Q: The target is a metal-sensitive transcriptional repressor from Gordonibacter sp. An230, and the binder is a 91-residue minibinder.

Target sequence: MVYRRTISMEQQGCCHRKETPRSAALQDDLQKRLNRVIGQLNGVKGMIEDNRYCGDVLVQLAAAESAVHRISEIMLQDHLETCVVEQIQRGNVEVVDEVMQLLRKFSR

Starting binder: MEEEKKELIYEQVRYTLRLIAEYRVPPREVLKEIADFFLKGPHELSVEALKEFLEKLLEIIKKELPEPNPGELKEVVERNKRVIKKIEELE

Structure prediction before any mutation:
């Protein structure tokens, strides 16, 4: 608990705010995708309450998981095209290691 | 086997990105190709797909970087050849 609050305050102050704003289209797409995932998870809660067949629940969980992963891919691509470009232009070569770590985590 | 191929490609991509970062130019096209390959690319890492990817990166570097050092370009070409050869040996 304390850890999360501390990080949030420090990260909001400087280095963790996006300098290049997302386009309105990208912002709208991300919000719609997130709302759909929320709806999917609410549906899963209802299926579990109703004692639905576990196989059916697992299929819905897999769909939600895939949708979240797609959001992560979109976010990573935007991060590479904006923030990482900006860091390389400033001579921050250490960002290359961050890029490689993120690619490993989110590549299919 | 697929993990071994991925590690060879990750290392070559890391090398290429570090080289580009030293020139401080906007590497937007290079990063876009990297993202496309790793996030949207083929489910199977075929030799042909990897050759195409590495060739695209080299062409972008030649086009986008101001007066790139010829020795550095040769090294990228040599490293690309070694990576492809190792991947062919894994198949």
């Amino acid at each position: 608990m304390v850890y999360r609050r501390t990080i949030s305050m420090e990260q909001q102050g400087c280095c963790h705010r996006k300098e290049t704003p997302r386009s309105a289209a990208l912002q709208d797409d991300l919000q719609k995708r997130l709302n759909r995932v929320i709806g999917q998870l609410n549906g899963v809660k209802g299926m579990i309450e109703d004692n639905r067949y576990c196989g059916d629940v697992l299929v819905q969980l897999a769909a939600a998981e895939s949708a979240v992963h797609r959001i992560s891919e979109i976010m990573l691509q935007d991060h590479l095209e904006t923030c990482v470009v900006e860091q390389i232009q400033r001579g921050n070569v250490e960002v290359v290691d961050e890029v490689m770590q993120l690619l490993r985590k989110f590549s299919r | 086997m697929e993990e071994e191929k991925k590690e060879l490609i990750y290392e070559q991509v890391r090398y290429t990105l570090r080289l580009i970062a030293e020139y401080r130019v906007p590497p937007r096209e290079v990063l876009k190709e990297i993202a496309d390959f790793f996030l949207k690319g083929p489910h199977e890492l075929s030799v042909e797909a990897l050759k195409e990817f590495l060739e695209k990166l080299l062409e972008i570097i030649k086009k986008e970087l101001p007066e790139p050092n010829p020795g550095e370009l040769k090294e990228v070409v040599e490293r690309n050849k070694r990576v492809i050869k190792k991947i062919e040996e894994l198949e």

How does the starting design sit?

A: Two binder helices and their connecting loop lie against the target's largely helical C-terminal region. On the first helix, Tyr10, Val13, Leu17 and Ala21 cover a hydrophobic stretch that includes the target's Ile88, Val96, Met100 and Leu103. On the second, Leu31 meets the target's Leu80, Val84 and Val85, while Ile34 and Phe38 meet its Leu103. All structures and binding outcomes here are predictions, with no experimental measurements behind them.

Q: What happens with arginine in place of the binder's Tyr10, valine in place of Ile34 and tyrosine in place of Leu39?

A: Tyr10 touches the target's Met100, Leu103 and Arg104 and hydrogen-bonds to its Ser107. Ile34 touches its Leu103, and Leu39 its Leu76 and Phe106. Predicted affinity falls sharply, and the model finds no reliable placement for the binder. Disrupted hydrophobic packing is plausible, but no single replacement can be blamed.

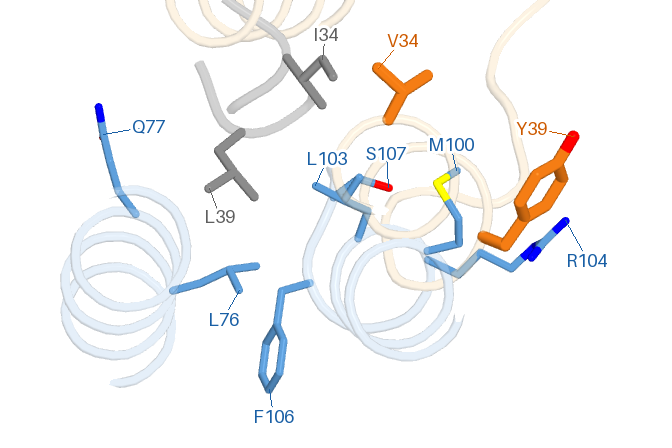
Tyrosine in place of Leu39 and valine in place of Ile34 are overlaid on the parent pose, with old side chains gray, new ones orange and target residues, including Leu76, Leu103 and Phe106, blue. These views use one predicted model apiece and draw its polar contacts as dashes; the text goes by what most predictions agree on, which may be fewer bonds.

Q: And histidine in place of Arg24 alone?

A: This binder loop residue rests against the target's Gly91. The replacement is predicted to be very harmful, leaving no dependable bound structure. Histidine may lack the necessary reach, though that modest contact hardly explains so large a loss.

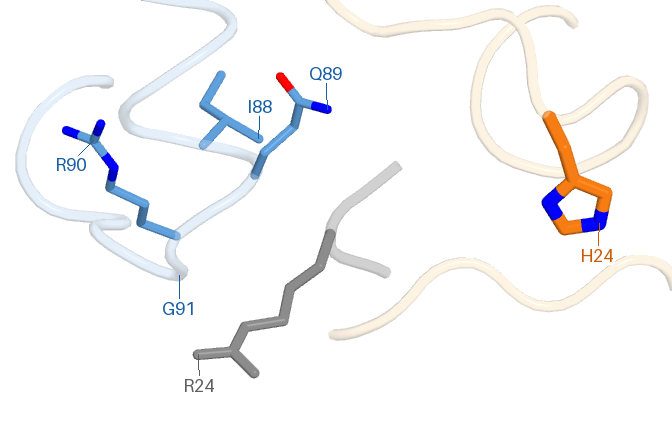
Histidine in place of Arg24, overlaid on the parent pose near the target's Gln89, Arg90 and Gly91.

Q: What about phenylalanine in place of Arg18?

A: Arg18, on the binder's first helix, only grazes the target's Val96. The replacement is predicted to be harmless but brings no gain, so it is not kept. The ring lies against the target's Val93 and Val96, while the binder's Lys40 loses its hydrogen bond to the target's Gln77; these effects may cancel.

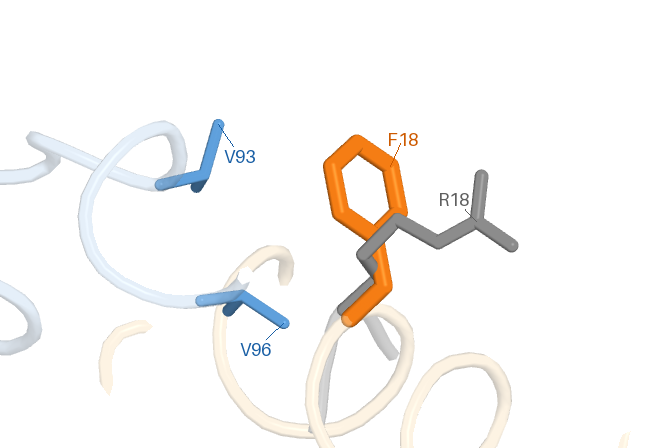
Phenylalanine in place of Arg18, beside the target's Val93 and Val96.

Q: Suppose that phenylalanine comes with glutamate in place of Tyr10 and phenylalanine in place of Ile34?

A: Tyr10 and Ile34 converge on the target's Leu103 from different helices. By the model, this variant is far less likely to bind, and its position is uncertain. Since Phe18 is tolerated alone, suspicion falls on the charge at position 10 or the bulk at 34.

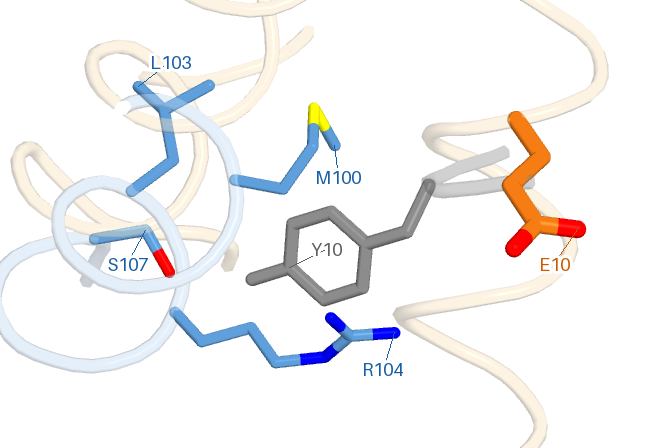
Glutamate in place of Tyr10, overlaid on the parent pose near the target's Met100, Leu103 and Arg104.

Q: How do arginine in place of Lys32 and glycine in place of Lys40 fare?

A: On the binder's second helix, Lys32 brushes the target's Gln77 and Glu81, and Lys40 hydrogen-bonds to that same Gln77. Predicted affinity is much lower, with no convincing complex. Glycine cannot make that side-chain bond and may loosen the helix, although arginine could also contribute.

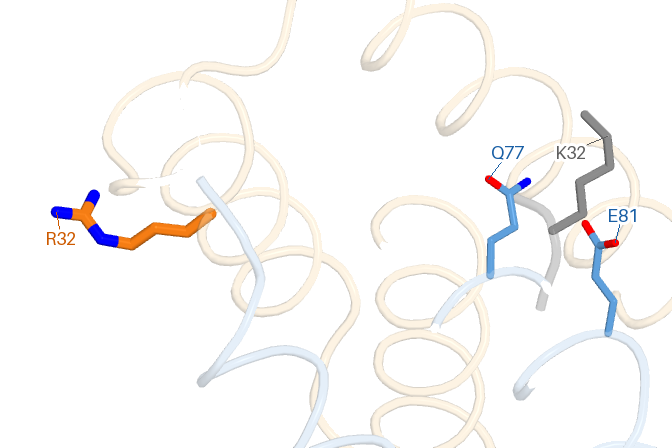
Arginine in place of Lys32, overlaid on the parent pose near the target's Gln77 and Glu81.

Q: What of methionine in place of Leu17, glutamate in place of Lys32 and threonine in place of Ala35?

A: Leu17 sits against the target's Val96 and Val99, Lys32 near its Glu81, and Ala35 against its Gln77. Together the replacements are predicted to be very harmful, and the new contacts cannot be trusted. Glutamate may repel the target's Glu81, or branched threonine may fit the helix poorly.

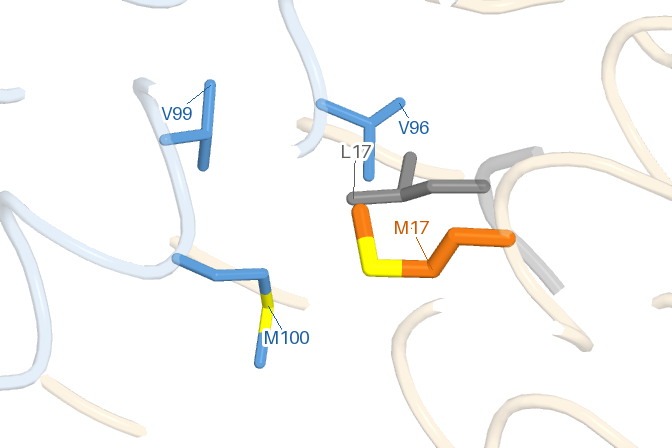
Methionine in place of Leu17, with the target's Val96, Val99 and Met100.

Q: And glutamate in place of Tyr10 with tryptophan in place of Leu31?

A: Tyr10 covers the target's Met100 and Leu103, and Leu31 its Leu80, Val84 and Val85. Predicted affinity drops steeply, and no clear binding arrangement emerges. Either a charge on one hydrophobic patch or a large ring on the other could be responsible.

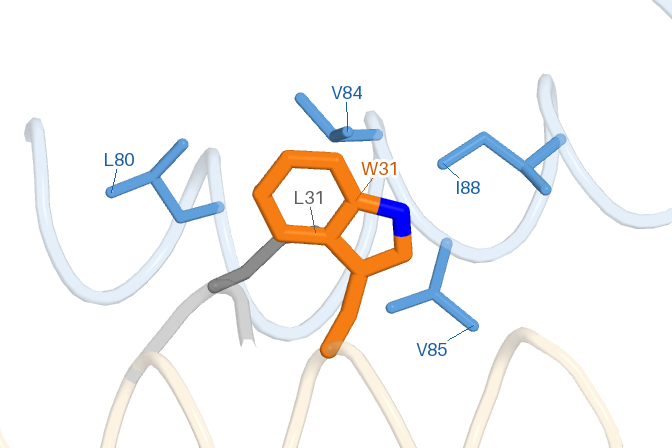
Tryptophan in place of Leu31, with the target's Leu80, Val84, Val85 and Ile88.

Q: What does isoleucine in place of Pro27 do?

A: Pro27, just before the binder's second helix, touches the target's Val85 and Ile88. The model makes this variant much less likely to bind and cannot dock it with confidence. Isoleucine suits those neighbours chemically, so its branching close to the backbone may be what disturbs the turn.

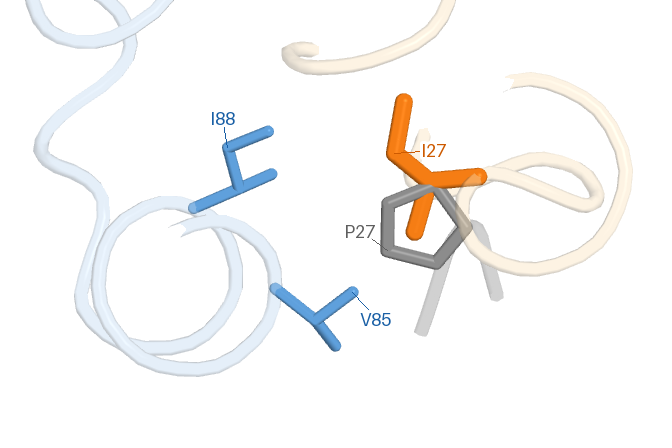
Isoleucine in place of Pro27, beside the target's Val85 and Ile88.

Q: How about glutamate in place of Arg14 and glycine in place of Ala35?

A: Arg14 lies on the target's Met100, and Ala35 on its Gln77. Predicted affinity rises, and this variant becomes the parent sequence. Glu14 keeps the Met100 contact despite sitting near the target's like-charged Asp97, while Gly35 makes little contact.

Elsewhere, the binder's Arg18 gains a salt bridge to that Asp97, and its Leu39 backbone hydrogen-bonds to the target's Arg70. These gains may outweigh the loss of Lys40's hydrogen bond and the approach of the binder's Asp36 to the target's acidic Glu81. Neither replacement can take sole credit.

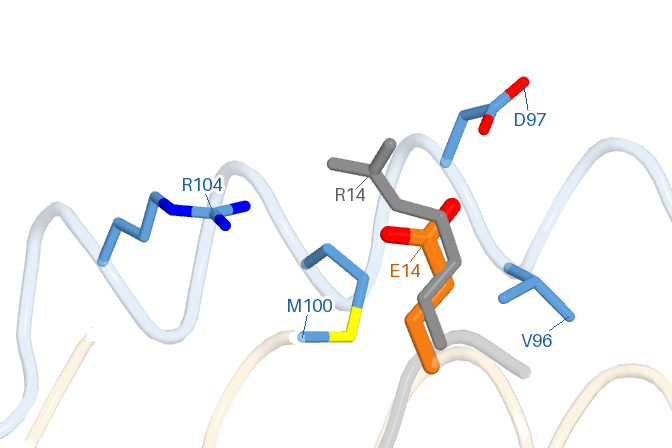
Glutamate in place of Arg14, with the target's Asp97, Met100 and Arg104.

Q: On that parent, what about tyrosine in place of both Phe37 and Lys40, with tryptophan in place of Gly41?

A: Phe37 has no lasting contact, Lys40 now rests on the target's Gln77, and Gly41 skims its Arg108. Predicted affinity is lower. Trp41 reaches the target's Ser107, but neither tyrosine engages steadily and the backbone bond to its Arg70 disappears, which probably costs more than tryptophan adds.

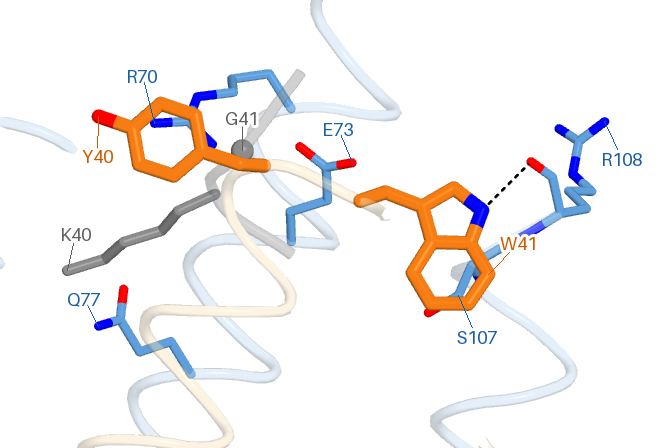
Tyrosine in place of Lys40 and tryptophan in place of Gly41, with the target's Arg70, Gln77 and Ser107.

Q: And isoleucine in place of Leu31 with serine in place of Phe38?

A: Leu31 meets the target's Leu80, Val84 and Val85, and Phe38 its Leu103 and Ser107. The pair is predicted to be very harmful. Ile31 loses the Val84 contact and Ser38 the Ser107 contact, while the binder's Pro27 and Ile34 lose their packing too. The second helix seems to sit less snugly.

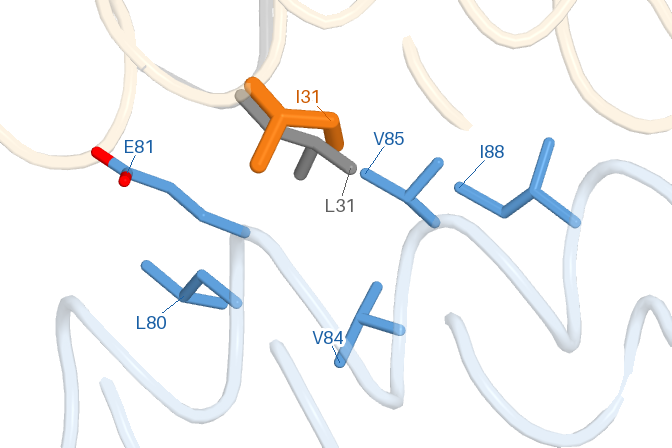
Isoleucine in place of Leu31, with the target's Leu80, Val84 and Val85.

Q: What follows from asparagine in place of Tyr10 and glutamine in place of Glu44?

A: Tyr10 covers the patch around the target's Met100, whereas Glu44, in a binder loop, makes no persistent contact. Predicted affinity falls a long way, with no trustworthy placement. Asparagine is the likelier cause, being small and polar for that hydrophobic surface.

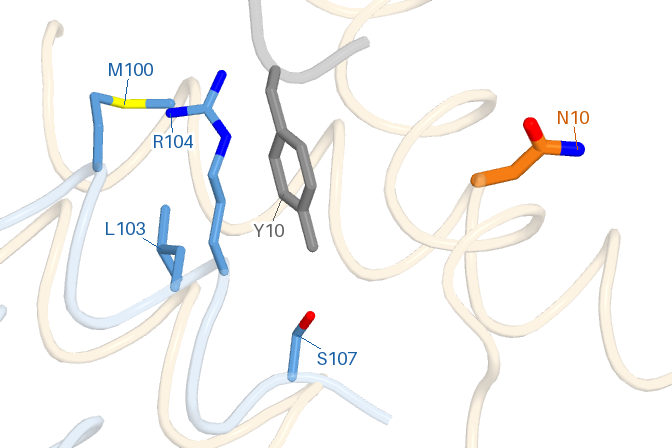
Asparagine in place of Tyr10, overlaid on the parent pose near the target's Met100, Leu103 and Ser107.

Q: What about alanine in place of Pro27?

A: The proline still contacts the target's Val85 and Ile88. This replacement is predicted to be helpful and joins the parent sequence. Ala27 retains only the Ile88 contact, but neighbouring Arg28 gains a salt bridge to the target's Glu81. Removing proline's backbone constraint may let the start of the helix settle more favorably.

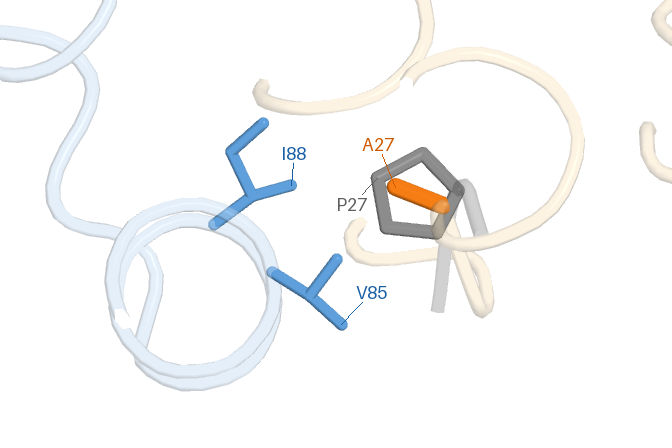
Alanine in place of Pro27, beside the target's Val85 and Ile88.

Q: And glutamate in place of Arg18?

A: Arg18 now lies on the target's Val96 and pairs with its Asp97. Binding becomes far less likely, by the model, and the complex is poorly defined. Reversing the charge probably turns attraction into repulsion, compounded by the binder's nearby Glu14. The phenylalanine tolerated earlier is uncharged and has no salt bridge to lose in its parent.

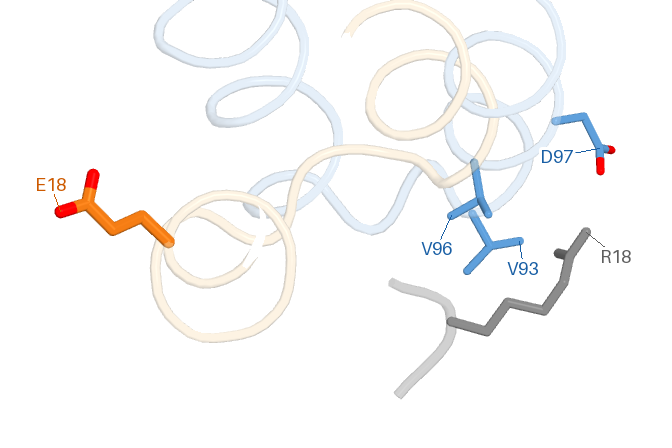
Glutamate in place of Arg18, overlaid on the parent pose near the target's Val96 and Asp97.

Q: How does the binder take serine in place of Val13, glutamate in place of Leu31 and valine in place of Leu39?

A: Val13 touches the target's Met100, and Leu31 the patch around its Val84. Leu39 contacts its Glu73, Leu76 and Gln77, with a backbone bond to its Arg70. Predicted affinity is far lower, and no reliable pose remains. Each replacement removes hydrophobic surface, and burying a charge at position 31 may be especially costly.

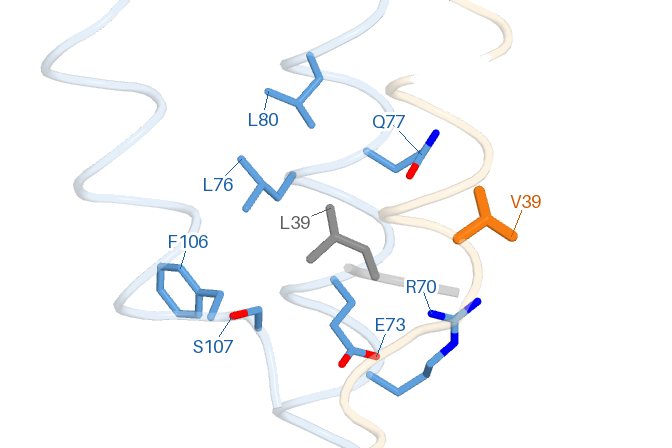
Valine in place of Leu39, overlaid on the parent pose near the target's Glu73, Leu76 and Gln77.

Q: What about leucine in place of both Tyr10 and Ile20, with arginine in place of His43?

A: Tyr10 contacts the target's Met100, Leu103, Arg104 and Ser107, Ile20 its Ile88, and the loop residue His43 its Arg108. Predicted affinity is higher, and all three replacements enter the parent sequence. Leu10 keeps the hydrophobic Met100 and Leu103 contacts, while Leu20 only brushes Ile88. Arg43 forms a salt bridge with the target's Glu73 and a hydrogen bond to its Arg108 backbone.

Those bonds may drive the gain, despite the loss of the binder's Ala27 packing and Arg28 salt bridge, but no variant isolates them. Position 10 apparently does not require a ring.

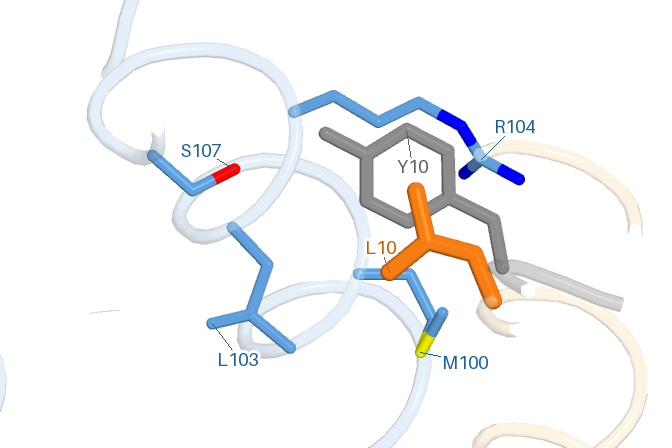
Leucine in place of Tyr10, with the target's Met100, Leu103, Arg104 and Ser107.

Q: And glutamate in place of Leu20 with phenylalanine in place of Leu31?

A: Leu20 grazes the target's Ile88, and Leu31 covers its Leu80, Val84 and Val85. The combination is predicted to be harmful. Phe31 keeps those contacts and adds Ile88, which Glu20 hardly reaches, but the binder's Arg24 and Arg43 lose hydrogen bonds to the target's backbone. The ring may shift the binder, or the charge may be poorly placed.

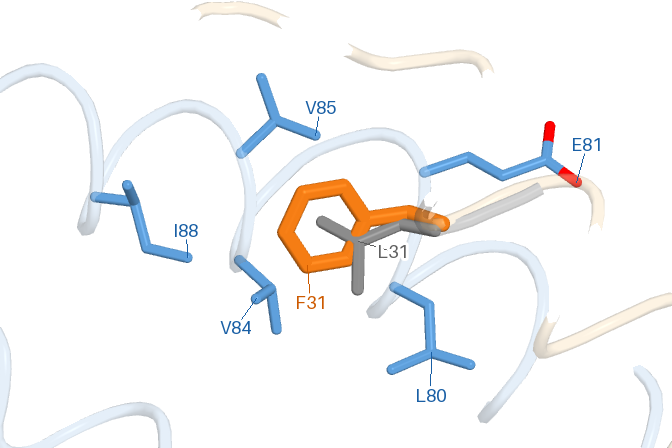
Phenylalanine in place of Leu31, with the target's Leu80, Val84, Val85 and Ile88.

Q: What does leucine in place of Val25 change?

A: This binder loop residue has only glancing contact with the target's Ile88 and Gln89. Predicted affinity is about level, so the parent sequence stays. Leu25 remains peripheral. The binder's Ala27 gains contacts while its Arg24 and Arg43 lose some, perhaps an even trade.

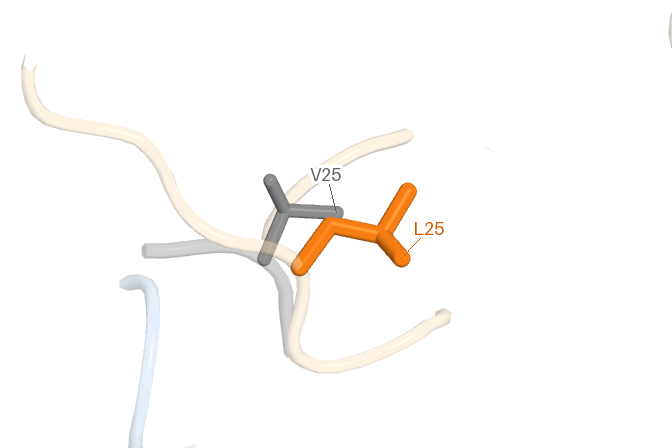
Leucine in place of Val25, with no target residue near enough to be drawn.

Q: How about tryptophan in place of Ala27 and histidine in place of Lys32?

A: Ala27 lightly touches the target's Val85 and Ile88, and Lys32 rests on its Glu81. The variant is predicted to be harmless, without improvement, and is not adopted. Trp27 lies more fully on both hydrophobic residues and His32 hydrogen-bonds to Glu81, possibly offset by lost packing at the binder's Val13, Ala21 and Arg24. Size alone therefore seems not to explain isoleucine's result at position 27.

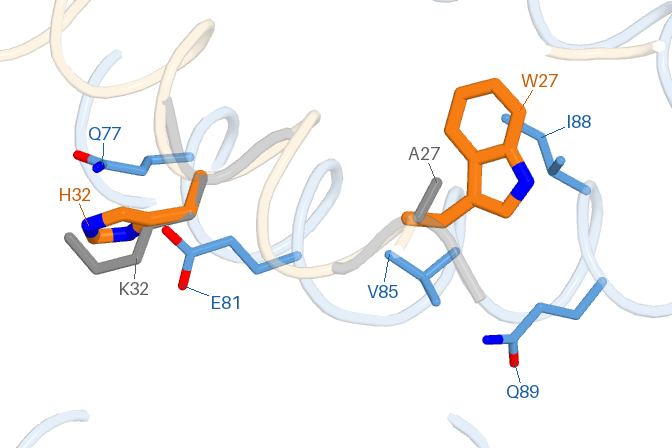
Tryptophan in place of Ala27 and histidine in place of Lys32, with the target's Glu81, Val85 and Ile88.

Q: Which design comes out best overall?

A: It carries Leu10, Glu14, Leu20, Ala27, Gly35 and Arg43. Its predicted affinity is far higher than the starting design's, and its interface is modelled with confidence.

Final binder: MEEEKKELILEQVEYTLRLLAEYRVPAREVLKEIGDFFLKGPRELSVEALKEFLEKLLEIIKKELPEPNPGELKEVVERNKRVIKKIEELE

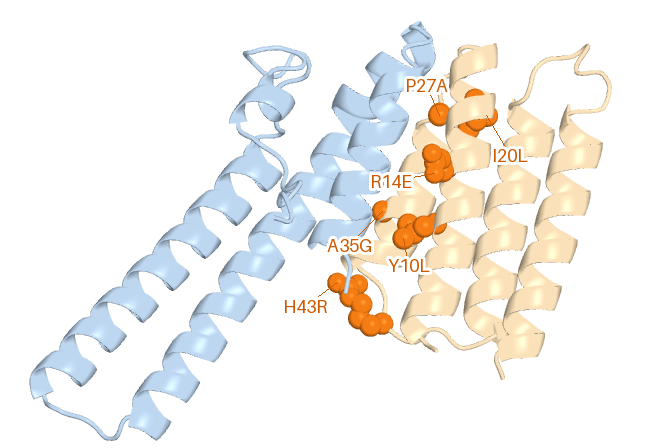
The whole final complex, with the target pale blue, the binder pale orange and side chains that differ from the start as orange spheres.

Q: What does this target want from a binder?

A: The predictions favor a hydrophobic core: leucine or tyrosine at binder position 10 over the target's Met100 and Leu103, supported by the binder's Val13, Leu17, Ile34, Phe38 and Leu39, and leucine at 31 over the target's Leu80, Val84 and Val85. Around that core, they favor binder arginines at 18 and 43 facing the target's Asp97 and Glu73, with arginine at 24 and alanine at 27 in the connecting loop.

They disfavor charged or small polar side chains in the core, any of the alternatives tried for Leu31, glutamate at 18, histidine at 24 and isoleucine at 27. Those last three rest on single replacements, while the core preferences are inferred from combinations. Extra bulk earns no predicted benefit when contacts are lost elsewhere.